Minibinder substitutions against a tetratricopeptide repeat protein

The binder covers a largely helical face of a tetratricopeptide repeat-containing protein from Gammaproteobacteria. A nonpolar stretch near the target's C-terminus is bordered by charged side chains and a cluster of asparagines.

Target sequence: MATSKRVLGTEHPNTLANLNNLAGLYQAQGRYGEAEPLYQSILASRERVLGAEHPDTLLSLNNLAGLYYTQDRYSEAEPLFQRALAVSKRVLGDEHPYTIASLSGLAELYRKQEL

Starting binder, 74 residues: MKKYEKIVEELKKVFLKLKKDLKDIDSEEEVEKPFEELEELFEKFGFSEAAIKIALEALRNFFEELKEKRRKNR

This is the structural model for those sequences.
Amino acid sequence: MATSKRVLGTEHPNTLANLNNLAGLYQAQGRYGEAEPLYQSILASRERVLGAEHPDTLLSLNNLAGLYYTQDRYSEAEPLFQRALAVSKRVLGDEHPYTIASLSGLAELYRKQEL
Amino acid sequence: MKKYEKIVEELKKVFLKLKKDLKDIDSEEEVEKPFEELEELFEKFGFSEAAIKIALEALRNFFEELKEKRRKNR
């Protein structure tokens, strides 16, 4: 079987998707310190390769924000949710699941801070 | 405080548009089925379990508040 990989192997879409699943698994196990660098790397790669407004980039913003939120790191989660919401509303529309996810994330974040 | 109020108003508008297709807002079955479908979509898109739980909890909390408000206004 002949396989050809480019210099950007760790930034290949299939690799990023696998890393996203791995990061989610780490987070589910409470291994936040292992999940965070993966989510950060995936976000950075998708931003550079796909652009800031690509749905996969928006997905990565929400996942990283969720990781920070779960750790009560609200000051770090908020700008990620805000960015994802603003772009999702403009590009995908108010009723798109991505828009709903970001909007809901901000709602919960602000609710927790009011308490 | 104004950030919180603004974002909650936006969530309220979205939820009211989604639920206007519901036949009976007081039925748990009518509400939970769309949430289960949304959860499946989030999983399919690759949202983390944490991101999904946050989103669904926000929507459920908001919906319960809307139900209580309607009951008191009737």
């Amino acid at each position: 079987m002949a396989t050809s990989k480019r210099v950007l192997g760790t930034e290949h879409p299939n690799t990023l998707a696998n890393l996203n699943n791995l990061a989610g698994l780490y987070q589910a196990q409470g291994r936040y310190g292992e999940a965070e660098p993966l989510y950060q790397s995936i976000l950075a790669s998708r931003e550079r390769v796909l652009g800031a407004e690509h749905p996969d980039t928006l997905l990565s913003l929400n996942n990283l924000a969720g990781l920070y939120y779960t750790q009560d790191r609200y000051s770090e989660a908020e700008p990620l949710f805000q960015r994802a919401l603003a772009v999702s509303k403009r590009v995908l529309g108010d009723e798109h699941p991505y828009t709903i996810a970001s909007l809901s994330g901000l709602a919960e974040l602000y609710r927790k801070q009011e308490l | 405080m104004k950030k919180y109020e603004k974002i909650v108003e936006e969530l309220k508008k979205v939820f009211l548009k989604l639920k206007k297709d519901l036949k009976d807002i007081d039925s748990e079955e009518e509400v939970e089925k769309p949430f289960e479908e949304l959860e499946e979509l989030f999983e399919k898109f690759g949202f983390s379990e944490a991101a999904i739980k946050i989103a669904l909890e926000a929507l459920r909390n908001f919906f319960e508040e809307l139900k209580e408000k309607r009951r008191k206004n009737r």

All structures and effects on binding described here are computed, not measured.

At the start, binder helix 1 lays Y4, I7 and L11 along the target helix bearing L103 and Y110. Binder helix 3 covers target P97, the following loop meets target N20, N62 and N63, and helix 4 crosses target S104 and E108. Each mutant is made from the incumbent, the best design so far, and compared with it. Substitutions always refer to the binder.

According to the structural model, E10N/F45A/E57K leaves binding about the same, and the starting design stays. Binder N10 gives up the salt bridge to target K89, and A45 keeps target Y98 but loses P97. Binder K57 relieves repulsion with target E108, only to approach the positive R111. Losses and gains may cancel, or each may be small.

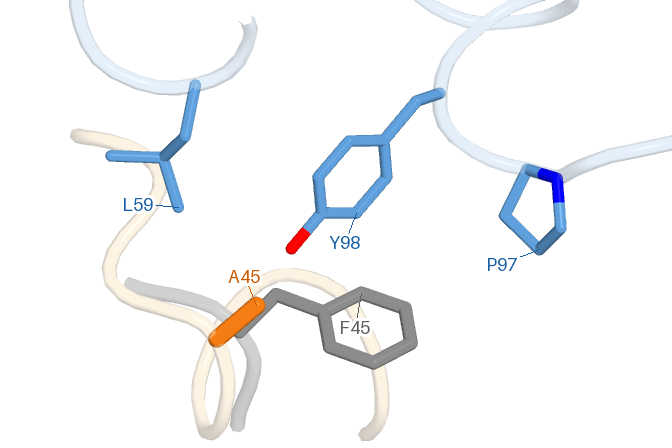
F45A beside target L59, P97 and Y98, with the old side chain gray, the new one orange and target residues blue. Only one of the repeated predictions is pictured each time, with dashes for its possible hydrogen bonds; a bond that most other predictions lack is treated as absent in the text.

In the I7L/G46A/F47Y mutant, predicted recognition of the target is far poorer. The binder cannot be placed reliably, so its new contacts are unknown. The backbone of binder G46 normally hydrogen-bonds to target N20 and N63, possibly in a conformation that alanine disfavors, though the other substitutions could also be responsible.

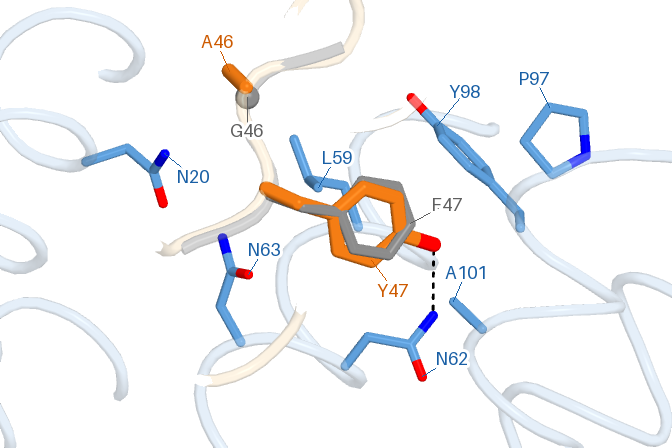
F47Y and G46A near target N20, L59, N62, N63 and Y98.

In the F42E/S48I/A55V mutant, the binder's modelled hold on the target is far weaker, and no dependable complex emerges. Binder F42 ordinarily covers target P97 and A101, a nonpolar patch that probably offers a glutamate little compensation for shedding water.

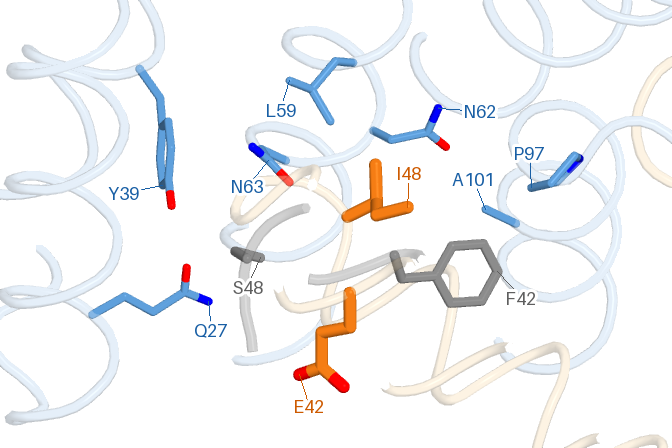
S48I and F42E, laid onto the incumbent's pose, near target N63, P97 and A101.

The model predicts that L11I/K17R/F45Y decreases binding. Binder I11 still touches target L103, Y45 still covers target P97 and Y98, and R17 adds a salt bridge to target E95. These contacts do not explain the decline.

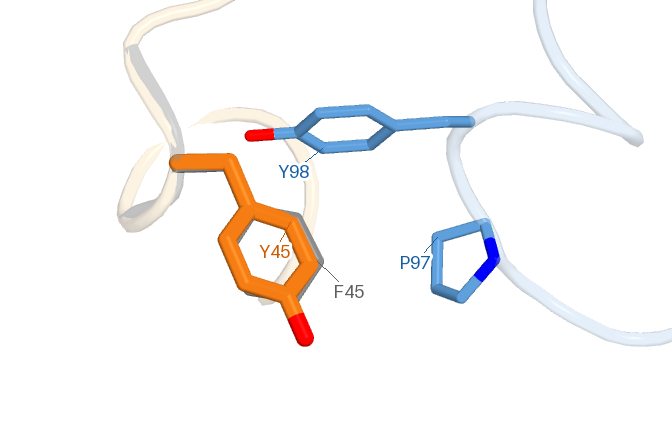
F45Y beside target P97 and Y98.

With Y4F/I7Q/E10K, recognition is predicted to be much poorer, and the binding geometry is uncertain. Glutamine may be too polar for the site of binder I7, among target L103, L106, A107 and Y110. E10K also reverses the charge that pairs with target K89.

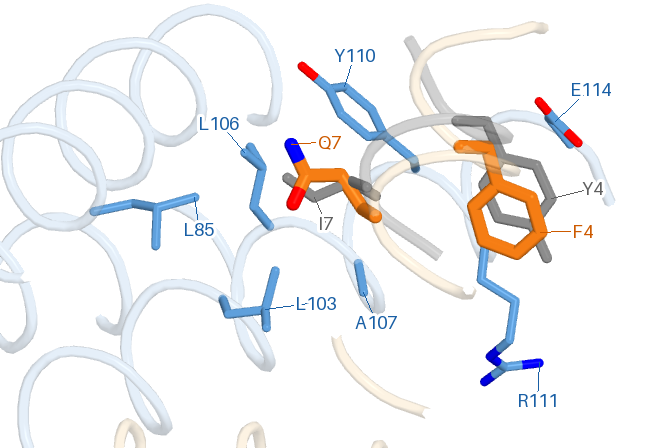
I7Q and Y4F near target L103, L106, Y110 and R111.

With Y4F/E10D/L38N, the expected hold is far weaker, without a trustworthy bound arrangement. Y4F removes a hydroxyl from the ring lying against target Y110, R111 and E114, while E10D shortens the partner of target K89. Binder L38 only grazes the target, so asparagine there might instead disturb the binder's own packing.

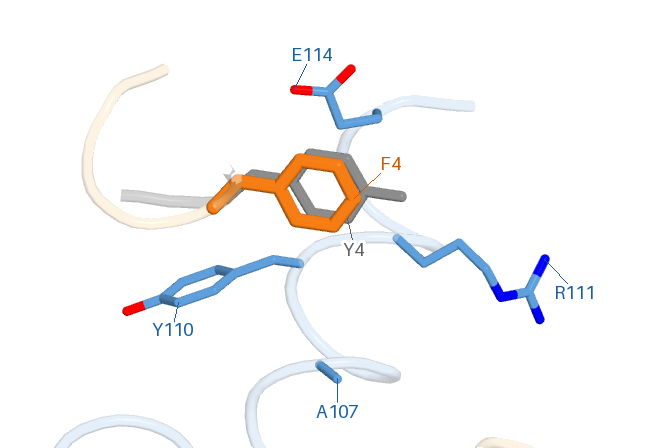
Y4F beside target Y110, R111 and E114.

According to the model, K3F/Y4L/A55N sharply decreases binding, leaving the binder's placement unresolved. K3F removes the charge paired with target E78, and Y4L removes the broad ring against target Y110 and R111. Neither effect can be separated from that of A55N.

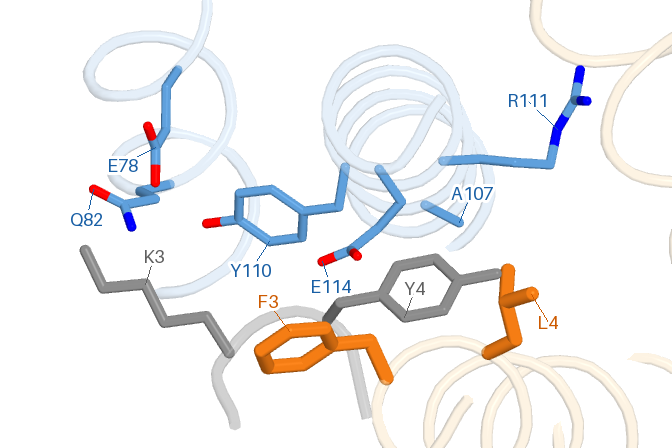
Y4L and K3F, laid onto the incumbent's pose, near target E78, Y110 and R111.

In the L11M/S48Y/A58R mutant, computed recognition is far poorer, and new contacts cannot be assigned with confidence. Binder S48 lies against target N63, and A58 against target S104 and E108. Much larger side chains at these close approaches plausibly hold the surfaces apart.

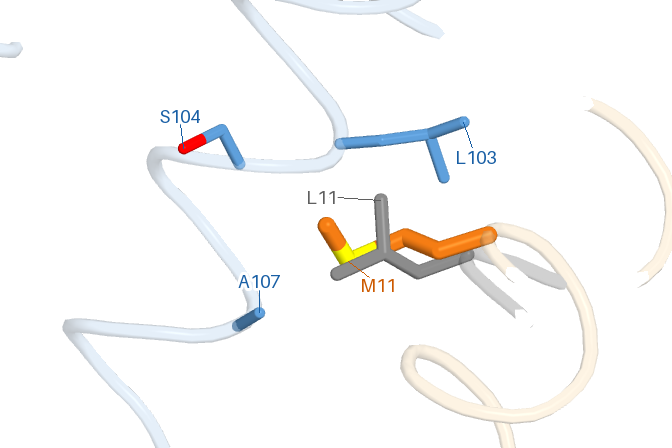
L11M beside target L103, S104 and A107.

In the F47L/E49P/A51N mutant, the predicted hold is far stronger, and this becomes the incumbent. Binder L47 keeps target L59, Y98 and A101 but exchanges N62 for P97. Binder N51 now rests on target N62 and hydrogen-bonds to its backbone, where alanine hardly reached. Binder P49 meets target G24 and may steady the start of helix 4, while F45 gains a backbone hydrogen bond to target Y98. The smaller leucine may make room for the asparagine, but the gain belongs to the three substitutions together.

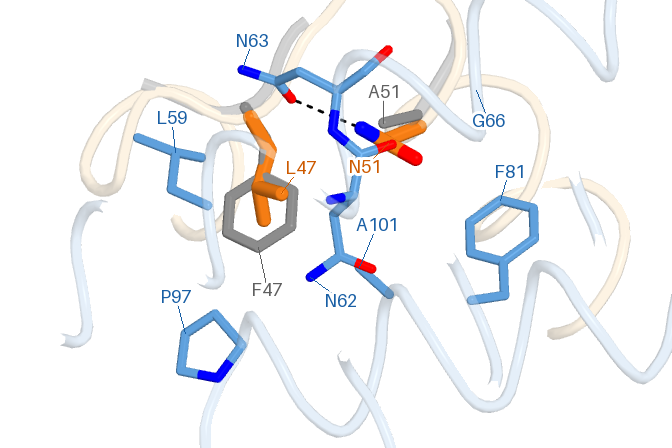
F47L and A51N among target L59, N62, N63, P97 and A101.

In the model, M1H/N51M/A58Y greatly decreases binding. Binder M51 spreads over target N62, G66, F81 and A101 but cannot make the asparagine's hydrogen bond. Binder Y58 leaves target S104 for A107, and binder N61 loses its hydrogen bond to target E108. Added bulk seems a poor replacement for these polar pairings.

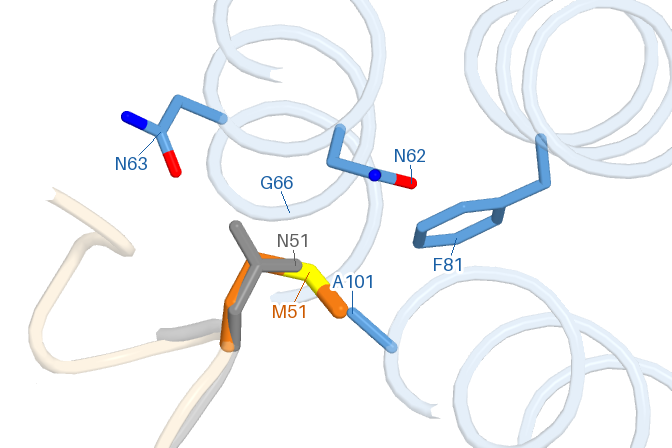
N51M among target N62, G66, F81 and A101.

With L11R/L47W/P49S, predicted recognition is much poorer, and no reliable pose is found. L11R brings a charge to the position facing target L103, and tryptophan may overfill the space between target L59, P97, Y98 and A101. The proline touching target G24 is also gone.

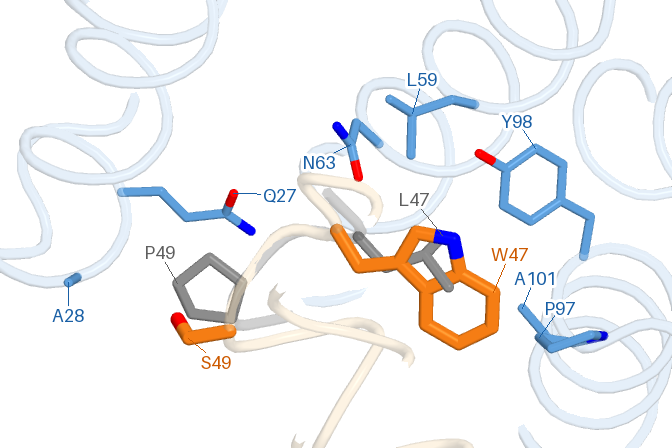
L47W and P49S near target Q27, L59, P97 and Y98.

With I7V/V14A/L56K, the modelled hold is stronger, and all three substitutions carry forward. Binder V7 retains target L103, L106 and A107 and adds Y110. Binder A14 largely withdraws from target D94 and I100, while binder K17 forms a salt bridge with the former and L18 reaches the latter. Smaller side chains may let helix 1 settle more snugly. Binder K56 makes no lasting target contact, so its contribution is unclear.

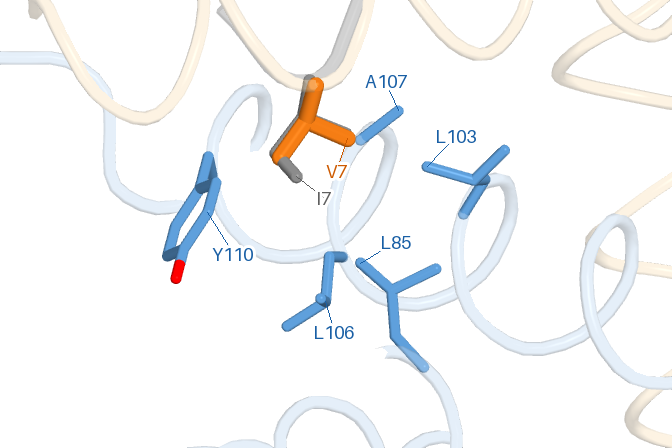
I7V among target L103, L106, A107 and Y110.

According to the structural model, Y4K/L18N/S48E decreases binding. Binder K4 sits near the like charge of target R111, and N18 trades nonpolar contact with target I100 for a hydrogen bond to the E95 backbone. Binder E48 bonds to target Y39 instead of Q27, while G46 loses its backbone bonds to target N20 and N63, suggesting a displaced loop.

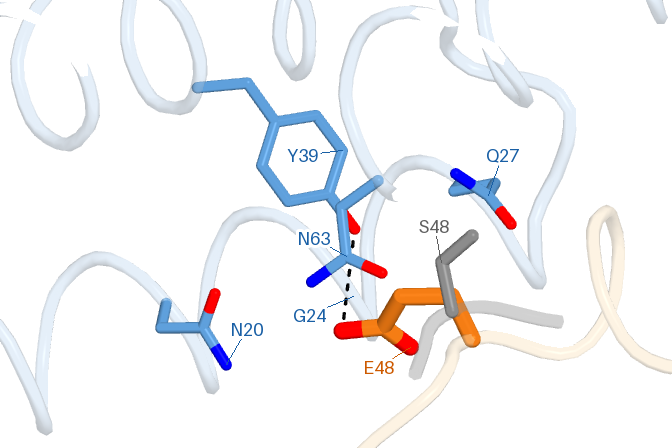
S48E near target N20, Q27, Y39 and N63.

In the K3F/V7L/N51T mutant, computed recognition is poorer. Binder F3 stays against target Y110 but forfeits the salt bridge to E78. Binder T51 touches target N62 without the hydrogen bonds to N62 and N63. Since binder L7 keeps valine's partners, the missing polar interactions are the likelier cause.

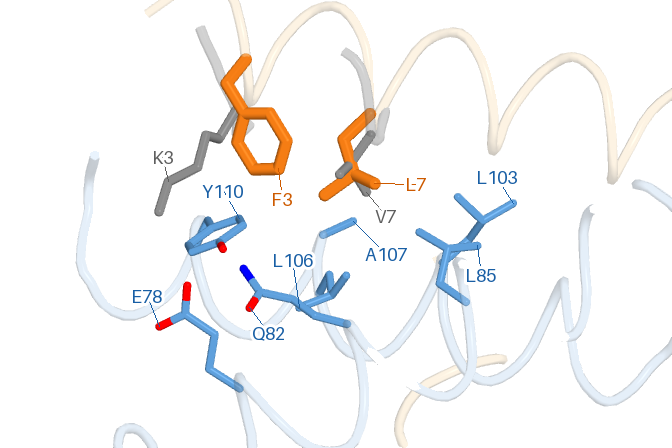
V7L and K3F near target E78, L103, L106 and Y110.

In the S27D/A55G/K69E mutant, the predicted hold is essentially unchanged, and the incumbent stays. Binder positions 27 and 69 have no persistent target partner, and position 55 only brushes target S104 either way. Binder N51 loses its hydrogen bond to target N63, so that particular bond may be dispensable.

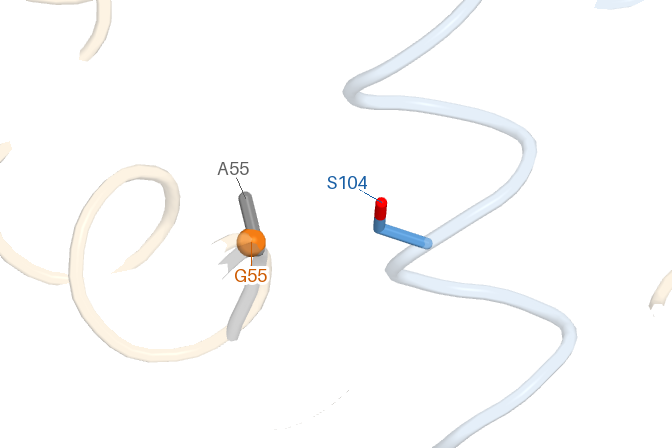
A55G beside target S104.

The model predicts that K2S/F15M/L16P decreases binding. Binder M15 keeps contact with target I100, and P16 newly touches target E95. However, the salt bridges to target E78 and D94 disappear, and binder L18 leaves target I100. Proline lacks a backbone amide hydrogen and may distort helix 1, which would account for losses along its length.

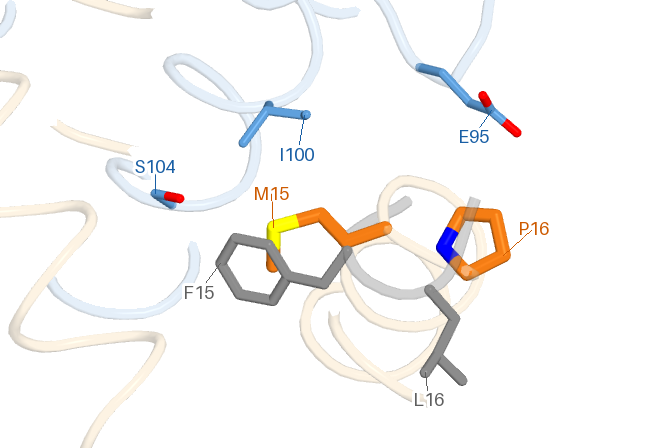
F15M and L16P near target E95, I100 and S104.

With L47F/A55Y/A58L, modelled recognition is far poorer. Binder F47 returns from target P97 to N62, F42 loses target I100, and A50 loses its backbone hydrogen bond to target Q27. Replacing both alanines opposite target S104 with larger residues may wedge helix 4 outward, although their own partners change little.

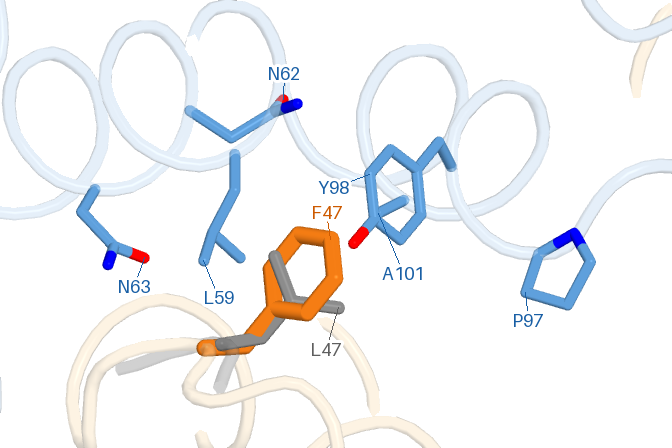
L47F among target L59, N62, P97, Y98 and A101.

With L11I/A14K/E57K, the expected hold is much weaker. Binder I11 keeps target L103 but loses S104. Binder K14 lies against target D94, apparently diverting binder K17 to target E95, and L18 comes away from target I100. E57K removes repulsion with target E108 but also the salt bridge to R111.

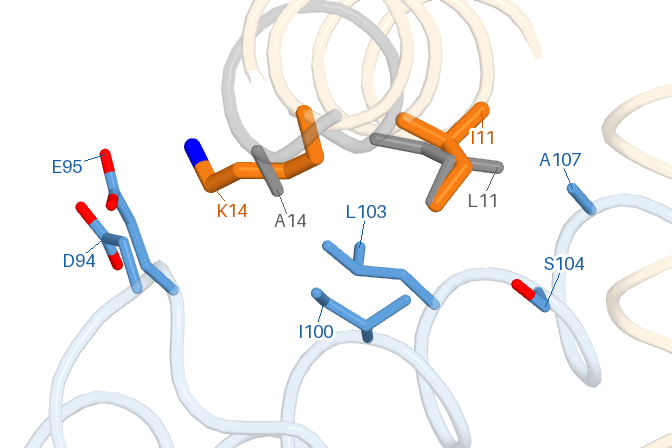
L11I and A14K near target D94, E95, I100, L103 and S104.

The best design overall is I7V/V14A/F47L/E49P/A51N/L56K. It is predicted to bind far better than the start, with a confidently modelled interface.

Final sequence: MKKYEKVVEELKKAFLKLKKDLKDIDSEEEVEKPFEELEELFEKFGLSPANIKIAKEALRNFFEELKEKRRKNR

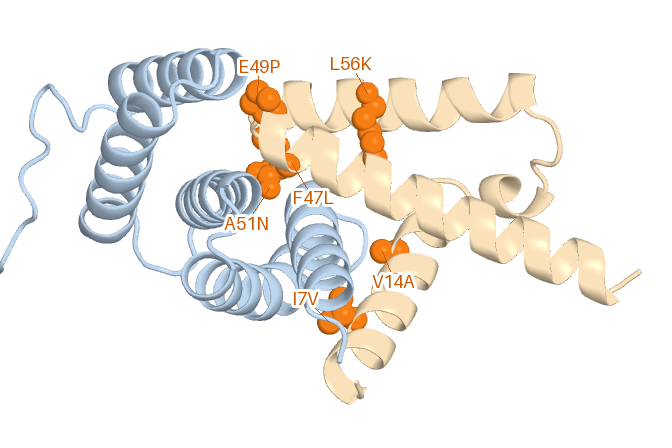
The final complex, with the target pale blue, the binder pale orange and side chains that differ from the start as orange spheres.

The predictions favor a close-fitting nonpolar center with polar anchors around it, though each preference is inferred from grouped substitutions. On binder helix 1, they favor tyrosine at 4, compact valine at 7 and leucine at 11 along the target surface from L103 to R111. A small residue at 14 goes with leucine at 18 reaching target I100. Binder K3, E10, K17 and E57 supply complementary charges for target E78, K89, D94 and R111, respectively.

Around target P97 and A101, the favored binder residues are aromatic F42 and medium-sized L47, while the ring at 45 appears less essential. Binder G46, S48 and P49 fit the surface around the target's asparagines, and position 51 is best served by an asparagine that hydrogen-bonds to the backbone of target N62. The predictions argue against bulk at binder positions 48, 55 and 58, aromatic rings at 47, charge at 11 or 42, and proline within helix 1.